Side-chain swaps in a minibinder against molybdopterin synthase

Target, the molybdopterin synthase catalytic subunit from Planctomycetales: MIQLTHDPIDFSALTESVRSPACGAVVLFLGTVREMTNGAQTLRLAYDAYPAMAEAKIAELEAMARERWPLQEVRIVHRLGTLELGEVSVAIAVSSPHRADAFDAGRWLIDRFKAVVPIWKQEHWADGTTEWVHPGIADPPAESRESGSPLPRERGQG

Starting design, a 76-residue minibinder: NEIKEKYNKLSDSQKKKIISILKKEFGSEGEELSENGENEEKIYELIDEYLKYIEFMGKEAFTSEEDAEEFEKILQ

Computed backbone of the complex, before any changes:
């Protein structure tokens, strides 16, 4: 189950949903909003996405992970909109017969998620300023190398 | 509206190809193209996301790089 939602993530229900008598391992990753980023105080974060492409890429990542590891269930949920300190922005739950596969797949999934899924965040700093950031750009296209700026916010033309 | 104008100038065969590529790449969102009474607005939305993803991640990040190359060429 792959989901973009504006609602708070029920990660306890998510974790239970991947359990199976066939699985000896469940791994849960939670991304949470931290109060300090690079020495500056964060008030809140806002997340936005290209939603159809984000869902398509997340589904592709699940399919790739299932080809590499013996996974029973994979659940990935990312929250969009404005989040307060300590709230969960992303949850990835993975079940597998054995813990090595569950950990390896879980780590791979979050790393790939941050690299290829078109979701980015807007930092709302304590001083009232804001900044858009894409957390996973390691090797941006040539036109964006110098800027490091967030992707365009023109989705939906407004 | 630049996307709308470009799409509407396409031949019927080019439009079928664009829709085929969108259905392949977007899964359930792509399947809605044939069942939604407002298919044209969804088509424009998915074209925009597809082109933006080419710009952001490059054609090699798609399920089919060849489809991404053709998609971009058709909508130049």
């Amino acid at each position: 189950m792959i989901q973009l939602t504006h609602d708070p993530i029920d990660f306890s229900a998510l974790t239970e949903s991947v359990r199976s008598p066939a699985c000896g391992a469940v791994v849960l990753f939670l991304g949470t909003v931290r109060e300090m980023t690079n020495g500056a105080q964060t008030l809140r974060l806002a997340y936005d996405a290209y939603p159809a492409m984000a869902e398509a890429k997340i589904a592709e990542l699940e399919a790739m992970a299932r080809e590499r590891w013996p996974l029973q269930e994979v659940r990935i949920v990312h929250r969009l909109g404005t989040l307060e300190l300590g709230e969960v922005s992303v949850a990835i739950a993975v079940s597998s017969p054995h813990r090595a596969d569950a950990f390896d797949a879980g780590r791979w999934l979050i790393d790939r998620f941050k690299a290829v899924v078109p979701i980015w965040k807007q930092e709302h700093w304590a001083d009232g300023t804001t900044e858009w950031v894409h957390p996973g750009i390691a090797d941006p296209p040539a036109e964006s190398r110098e800027s490091g700026s967030p992707l365009p916010r023109e989705r939906g033309q407004g | 509206n630049e996307i709308k104008e470009k799409y509407n100038k396409l031949s019927d065969s080019q439009k079928k190809k664009i829709i085929s590529i969108l259905k392949k790449e977007f899964g359930s969102e792509g399947e809605e193209l044939s069942e939604n009474g407002e298919n044209e607005e969804k088509i424009y939305e998915l074209i925009d996301e597809y082109l933006k993803y080419i710009e952001f991640m490059g054609k090699e990040a798609f399920t089919s790089e060849e489809d991404a190359e053709e998609f971009e060429k058709i909508l130049q």

The site on the target comprises helical residues Pro51, Ala52, Met53, Glu55, Ala56, Lys57, Glu60, Ala115, Val116 and Ile137, strand residue Trp120, and loop residues Tyr50, Pro118, His134, Arg145, Glu146, Ser149, Pro150 and Leu151. All structures and binding changes described here are computational predictions, not observations. Each step alters the current lead, the best design so far, and is compared with it. The first lead is the starting design, which has no reliable placement on the target.

Step 1. F26Q in the binder's helix 2, combined with A61Y in a loop, underperforms the starting design in silico. One swap replaces an aromatic ring with a polar amide, and the other puts a ring where there was only a methyl group. Neither design docks convincingly, so contacts cannot explain the difference.

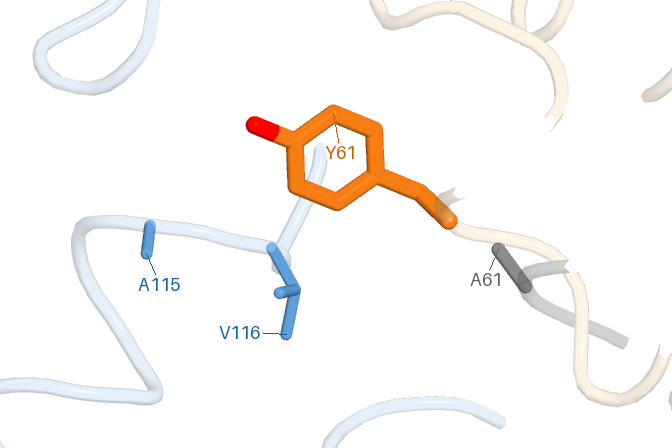
A61Y with target Ala115 and Val116, showing the old side chain in gray, the new one in orange and target residues in blue. Here and below, any dashes link polar atoms that lie close in one sampled model; the text counts only contacts that most of the models share.

Step 2. With F26I alone, the design underperforms in silico. Isoleucine keeps this helix 2 position hydrophobic but exchanges a flat ring for a β-branched chain. Hydrophobicity alone may therefore be insufficient here, although there is no dependable pose against which to check that inference.

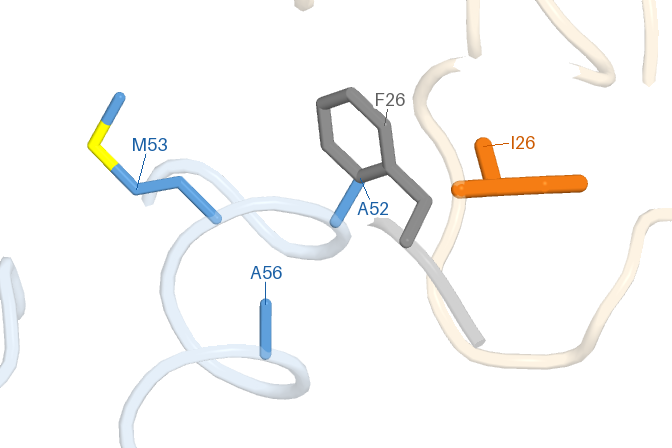
F26I with target Ala52, Met53 and Ala56.

Step 3. M57V, in helix 4, underperforms in silico, and the starting design remains the lead. Valine is shorter than methionine and generally less suited to a helix. Either property could matter, but the binding mode is still unresolved.

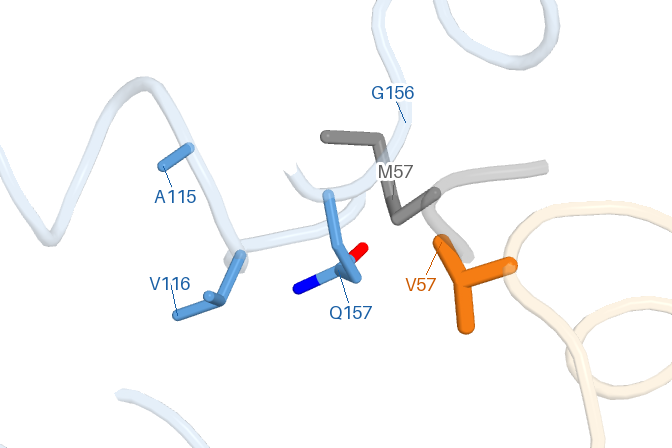
M57V with target Ala115, Val116, Gly156 and Gln157.

Step 4. Together, D48F in helix 4 and A61T in a loop outperform the starting design in silico, and both are carried forward. The binder now has a credible pose, in which its Phe48 rests against target Tyr50 and its Thr61 grazes target Val116. A ring plausibly suits the tyrosine better than a carboxylate does, but this step cannot divide the credit between the swaps.

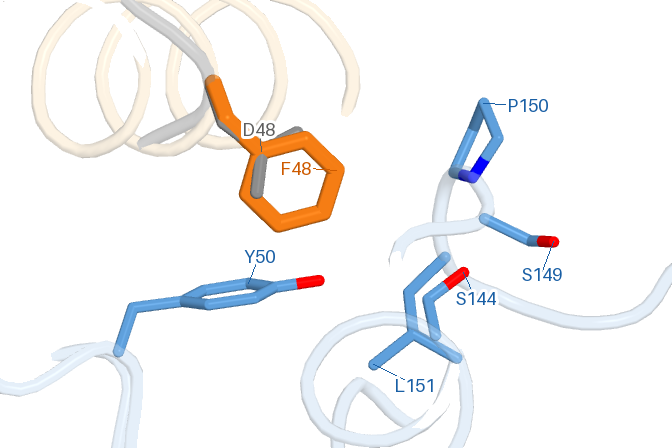
Overlay of D48F with target Tyr50, Ser144, Ser149, Pro150 and Leu151.

Step 5. The helix 3 swap E29Q outperforms the current lead in silico and is kept. Binder Glu29 lies against target Ala52, close to the like charge of target Glu55. Gln29 preserves the Ala52 contact and hydrogen-bonds to Glu55. Turning a repulsion into a hydrogen bond probably explains the gain, though the pose also shifts.

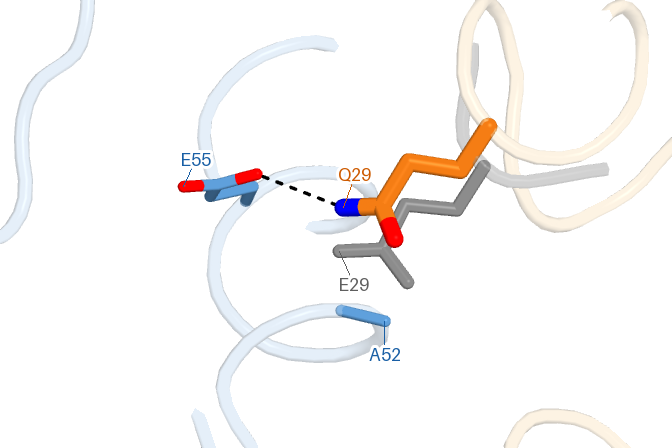
E29Q with target Ala52 and Glu55.

Step 6. Pairing F48Y with E49M in helix 4 gives a design that underperforms in silico by a wide margin. In the lead, binder Phe48 contacts target Tyr50 and Pro152, while binder Glu49 lies against target Tyr50 and Ala52 and hydrogen-bonds to the backbone of Ala52 and Met53. The variant has no reliable pose. Methionine cannot reproduce those hydrogen bonds, a likely cause, but the added hydroxyl at position 48 may contribute.

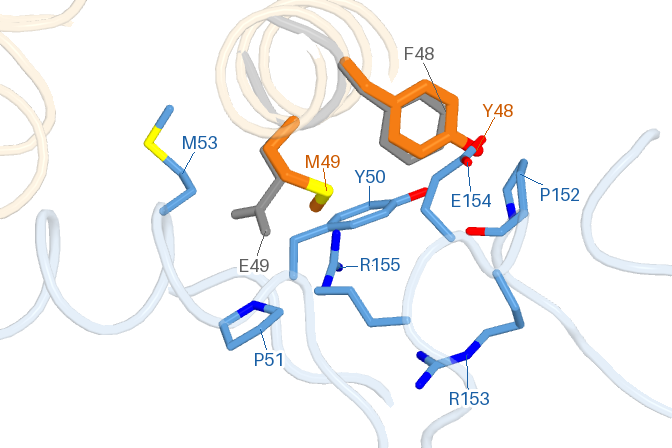
Overlay of E49M and F48Y with target residues including Tyr50, Pro51, Met53 and Pro152.

Step 7. E55N and F56V, both in helix 4, together strongly underperform in silico. Binder Phe56 reaches target Tyr50, Trp120, Pro141 and Leu151, whereas Val56 reaches only Trp120. Binder position 55 makes no lasting contact in either form. Lost hydrophobic packing is the simpler explanation, although the change in charge is not tested separately.

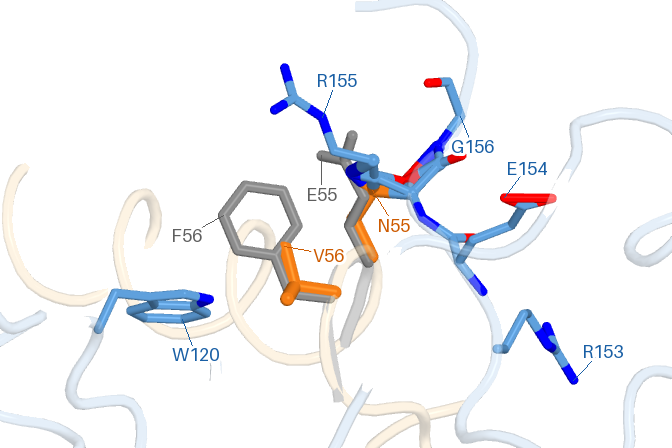
Overlay of F56V and E55N with target Trp120 and Arg153 to Gly156.

Step 8. A design carrying F48A and K52E in helix 4 greatly underperforms in silico. Binder Phe48 and Lys52 both lie against target Tyr50 and Pro152. Ala48 holds no steady contact, and Glu52 keeps only Tyr50, to which it adds a hydrogen bond. That bond apparently fails to offset the reduced packing, the charge reversal, or both.

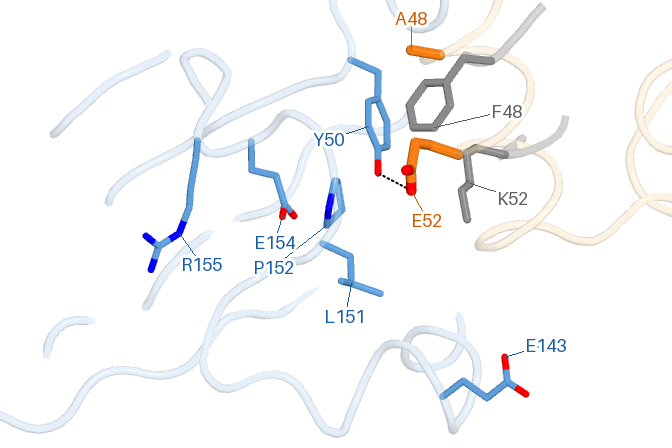
K52E and F48A with target residues including Tyr50, Leu151 and Pro152.

Step 9. F48D, which restores the starting residue, underperforms the current lead in silico. Binder Asp48 gives up the ring's contacts with target Tyr50 and Pro152 and forms no stable replacement. Because binder Thr61 stays in place, this step shows that Phe48 has a predicted benefit of its own, probably through nonpolar packing.

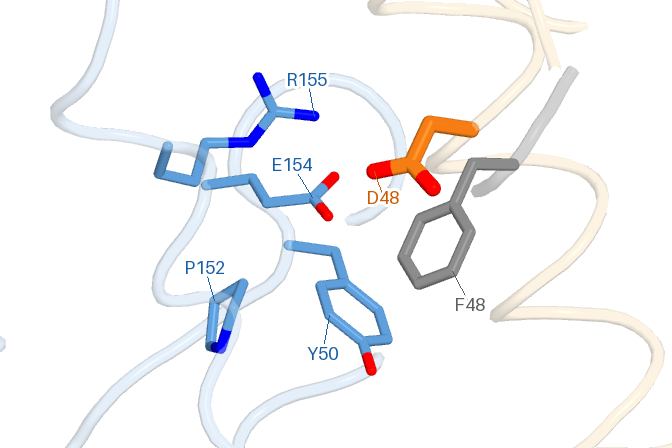
F48D with target Tyr50, Pro152, Glu154 and Arg155.

Step 10. In silico, E45W in helix 4 underperforms by a large margin. Binder Glu45 has no persistent contact with the target, yet with tryptophan there the binder can no longer be placed reliably. The contacts do not explain this result.

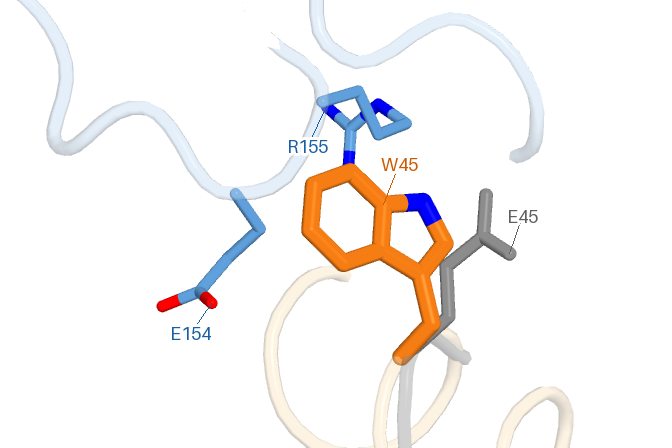
Overlay of E45W with target Glu154 and Arg155.

Step 11. The helix 4 pair Y53E and M57F severely underperforms in silico. In the lead, binder Tyr53 nestles among target Met53, Lys57 and Pro118 and hydrogen-bonds to the Val116 backbone. Binder Met57 meets target Val116, Trp120, His134 and Ile137. The variant lacks a trustworthy pose. A charge in place of the tyrosine ring, or a rigid ring in place of flexible methionine, could each spoil this largely nonpolar fit.

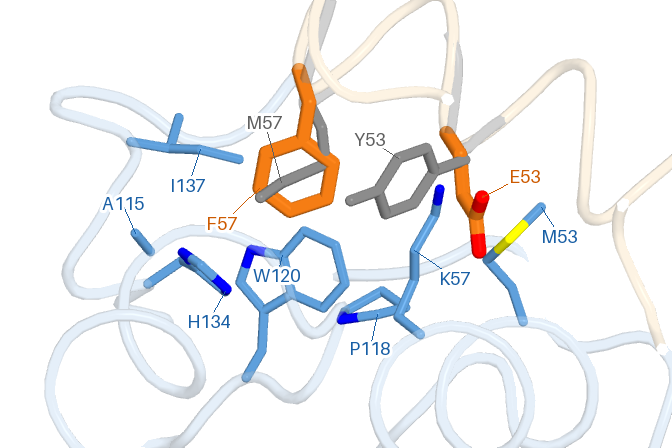
Overlay of M57F and Y53E with target residues including Met53, Lys57, Pro118, Trp120 and His134.

Step 12. Combining E45Y and Y50W in helix 4 makes the design underperform heavily in silico. Binder Tyr50 sits against target Met53, which the larger Trp50 only brushes, and binder Tyr45 makes glancing contact with target Pro51. The pose moves, and binder Met57 loses target Ile137. The added bulk may displace the helix, but neither swap can be singled out.

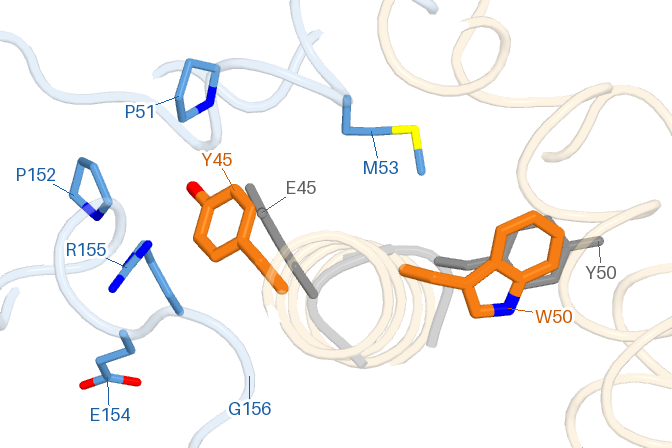
E45Y and Y50W with target residues including Pro51, Met53 and Pro152.

Step 13. E45M underperforms the current lead in silico. Binder Met45 just reaches target Ala52, whereas Glu45 has no steady partner, so direct contacts offer little explanation. Every replacement tried here removes a negative charge and adds nonpolar surface, suggesting that glutamate may help through longer-range electrostatics or through the binder's own stability.

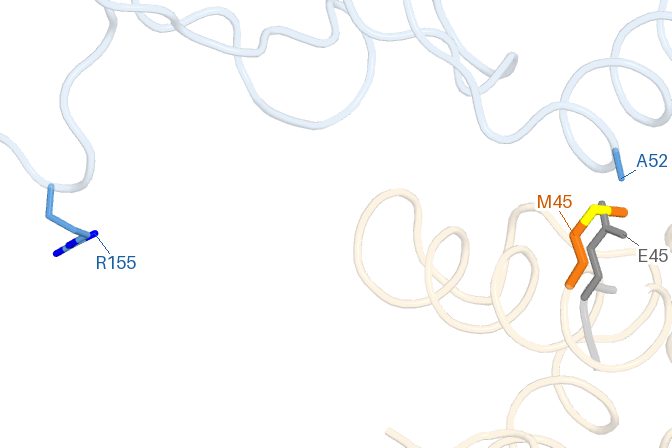
E45M with target Ala52 and Arg155.

Step 14. With Q29M in helix 3, the design underperforms in silico. Binder Met29 lies against target Ala52 and Glu55 but lacks the hydrogen bond that Gln29 makes to Glu55. Taken with step 5, this suggests that a neutral hydrogen-bond donor suits the position better than either an acid or a hydrophobic chain.

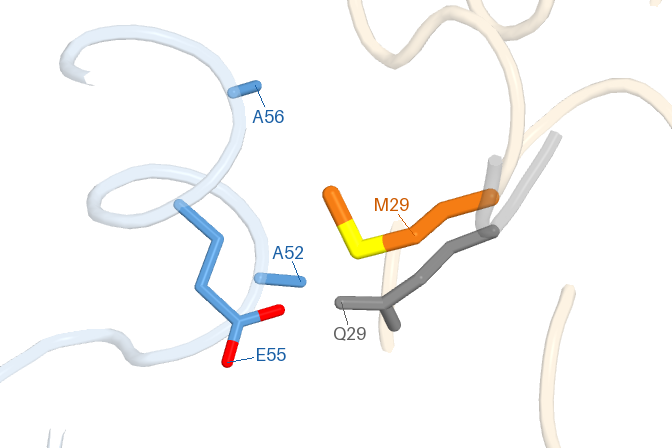
Q29M with target Ala52, Glu55 and Ala56.

Step 15. L46A with M57Q, both in helix 4, underperforms sharply in silico. In the lead, binder Leu46 only skims target Ala52, while binder Met57 engages target Val116, Trp120, His134 and Ile137. The variant no longer docks convincingly. A polar amide probably suits that patch poorly, although shortening Leu46 could also weaken the binder's own fold.

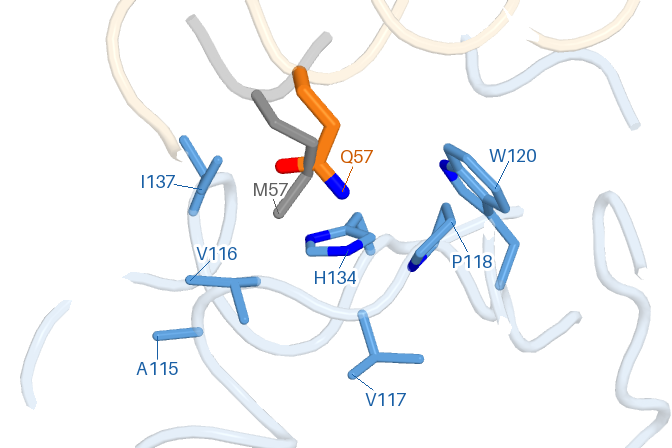
M57Q with target residues including Val116, Trp120, His134 and Ile137.

Step 16. With F26Y in helix 2, the design outperforms the current lead in silico and replaces it. Binder Tyr26 covers target Ala52 and Met53 as Phe26 does. Meanwhile, the hydrogen bond from binder Gln29 moves from target Glu55 to the Ala52 backbone. The new hydroxyl shows no hydrogen bond to the target, so its benefit may be indirect. A preference for an aromatic ring here also fits steps 1 and 2.

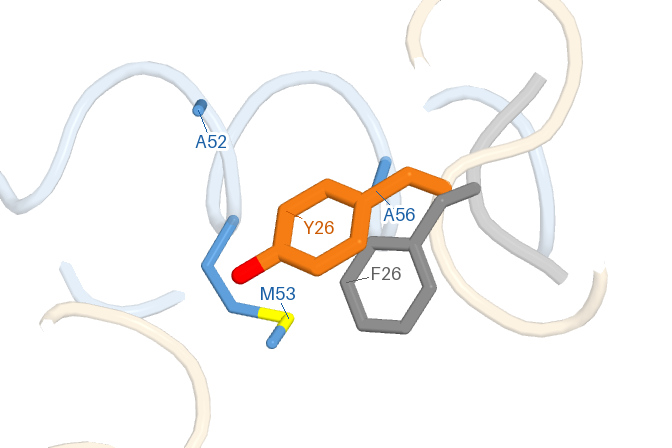
F26Y with target Ala52, Met53 and Ala56.

Step 17. E49D, in helix 4, greatly underperforms in silico. Binder Glu49 rests against target Tyr50 and Ala52 and hydrogen-bonds to the backbone of Ala52 and Met53, but with Asp49 the pose becomes uncertain. Aspartate keeps the charge and is one methylene shorter. Read alongside step 6, this suggests that the position needs both a hydrogen-bond acceptor and enough length to deliver it.

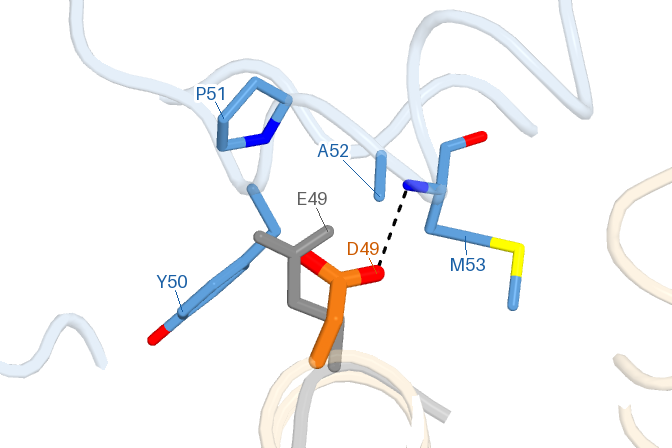
E49D with target Tyr50, Pro51, Ala52 and Met53.

Step 18. The loop swap T63R roughly matches the current lead in silico and is not kept. Binder Thr63 lightly contacts target Lys57 and Glu60, whereas Arg63 lies along Glu60 and forms a salt bridge with it. The cost of desolvating the charges and ordering a long side chain may cancel the attraction.

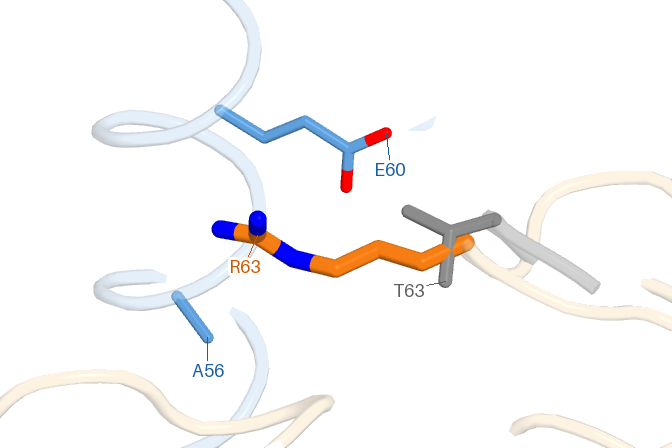
T63R with target Ala56 and Glu60.

Step 19. In silico, the loop swap F62W underperforms by a wide margin. Binder Phe62 sits against target Met53, but Trp62 finds no stable contact and the pose shifts. Binder Met57 gains contact with target Trp120, and binder Glu25 is no longer near the like charge of target Glu60, yet these changes do not compensate. The indole may be too large for the space beside target Met53.

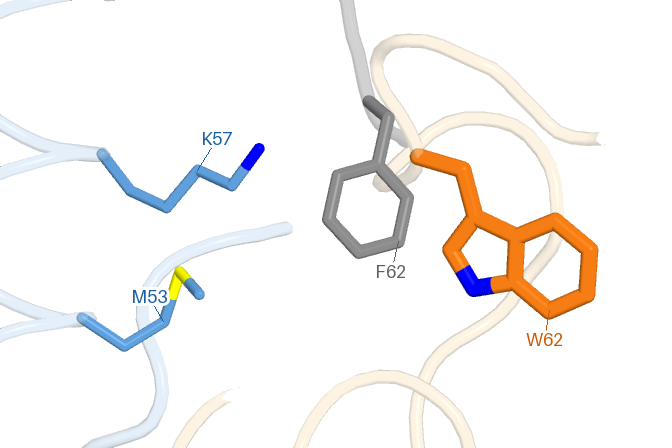
F62W with target Met53 and Lys57.

The best design is the lead from step 16, which carries F26Y, E29Q, D48F and A61T. It far outperforms the starting design in silico, and its interface is predicted with confidence.

Final design: NEIKEKYNKLSDSQKKKIISILKKEYGSQGEELSENGENEEKIYELIFEYLKYIEFMGKETFTSEEDAEEFEKILQ

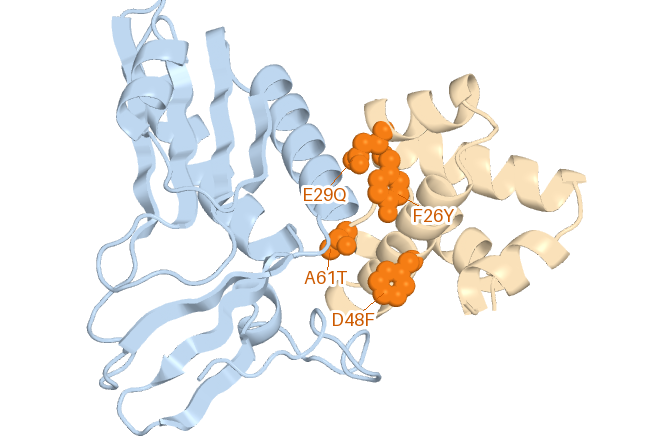
The whole final complex, with the target in pale blue, the binder in pale orange and side chains that differ from the start as orange spheres.

The predictions favor a binder whose helix 4 presents a largely aromatic and hydrophobic face. Binder Phe48, Lys52 and Phe56 gather around target Tyr50, with Phe56 extending to target Trp120, Ser149 and Leu151. Binder Tyr53 hydrogen-bonds to the backbone of target Val116, and flexible binder Met57 fits against target Val116 and His134. Target Met53 is met by the rings of binder Tyr26, Tyr50, Tyr53 and Phe62. Support for binder positions 50, 52, 53 and 56 comes only from contacts and paired swaps.

Among polar groups, the predictions favor those that reach the target backbone at Ala52 and Met53, namely glutamate at binder position 49 and a neutral amide at 29. Target Lys57 also makes a salt bridge with binder Glu25 and a backbone hydrogen bond with binder Thr61, though neither is tested alone. They disfavor shortening binder Glu49, removing the ring at 26 or 48, placing an acid at 29, enlarging Phe62 to tryptophan, and exchanging Glu45 for a hydrophobic residue.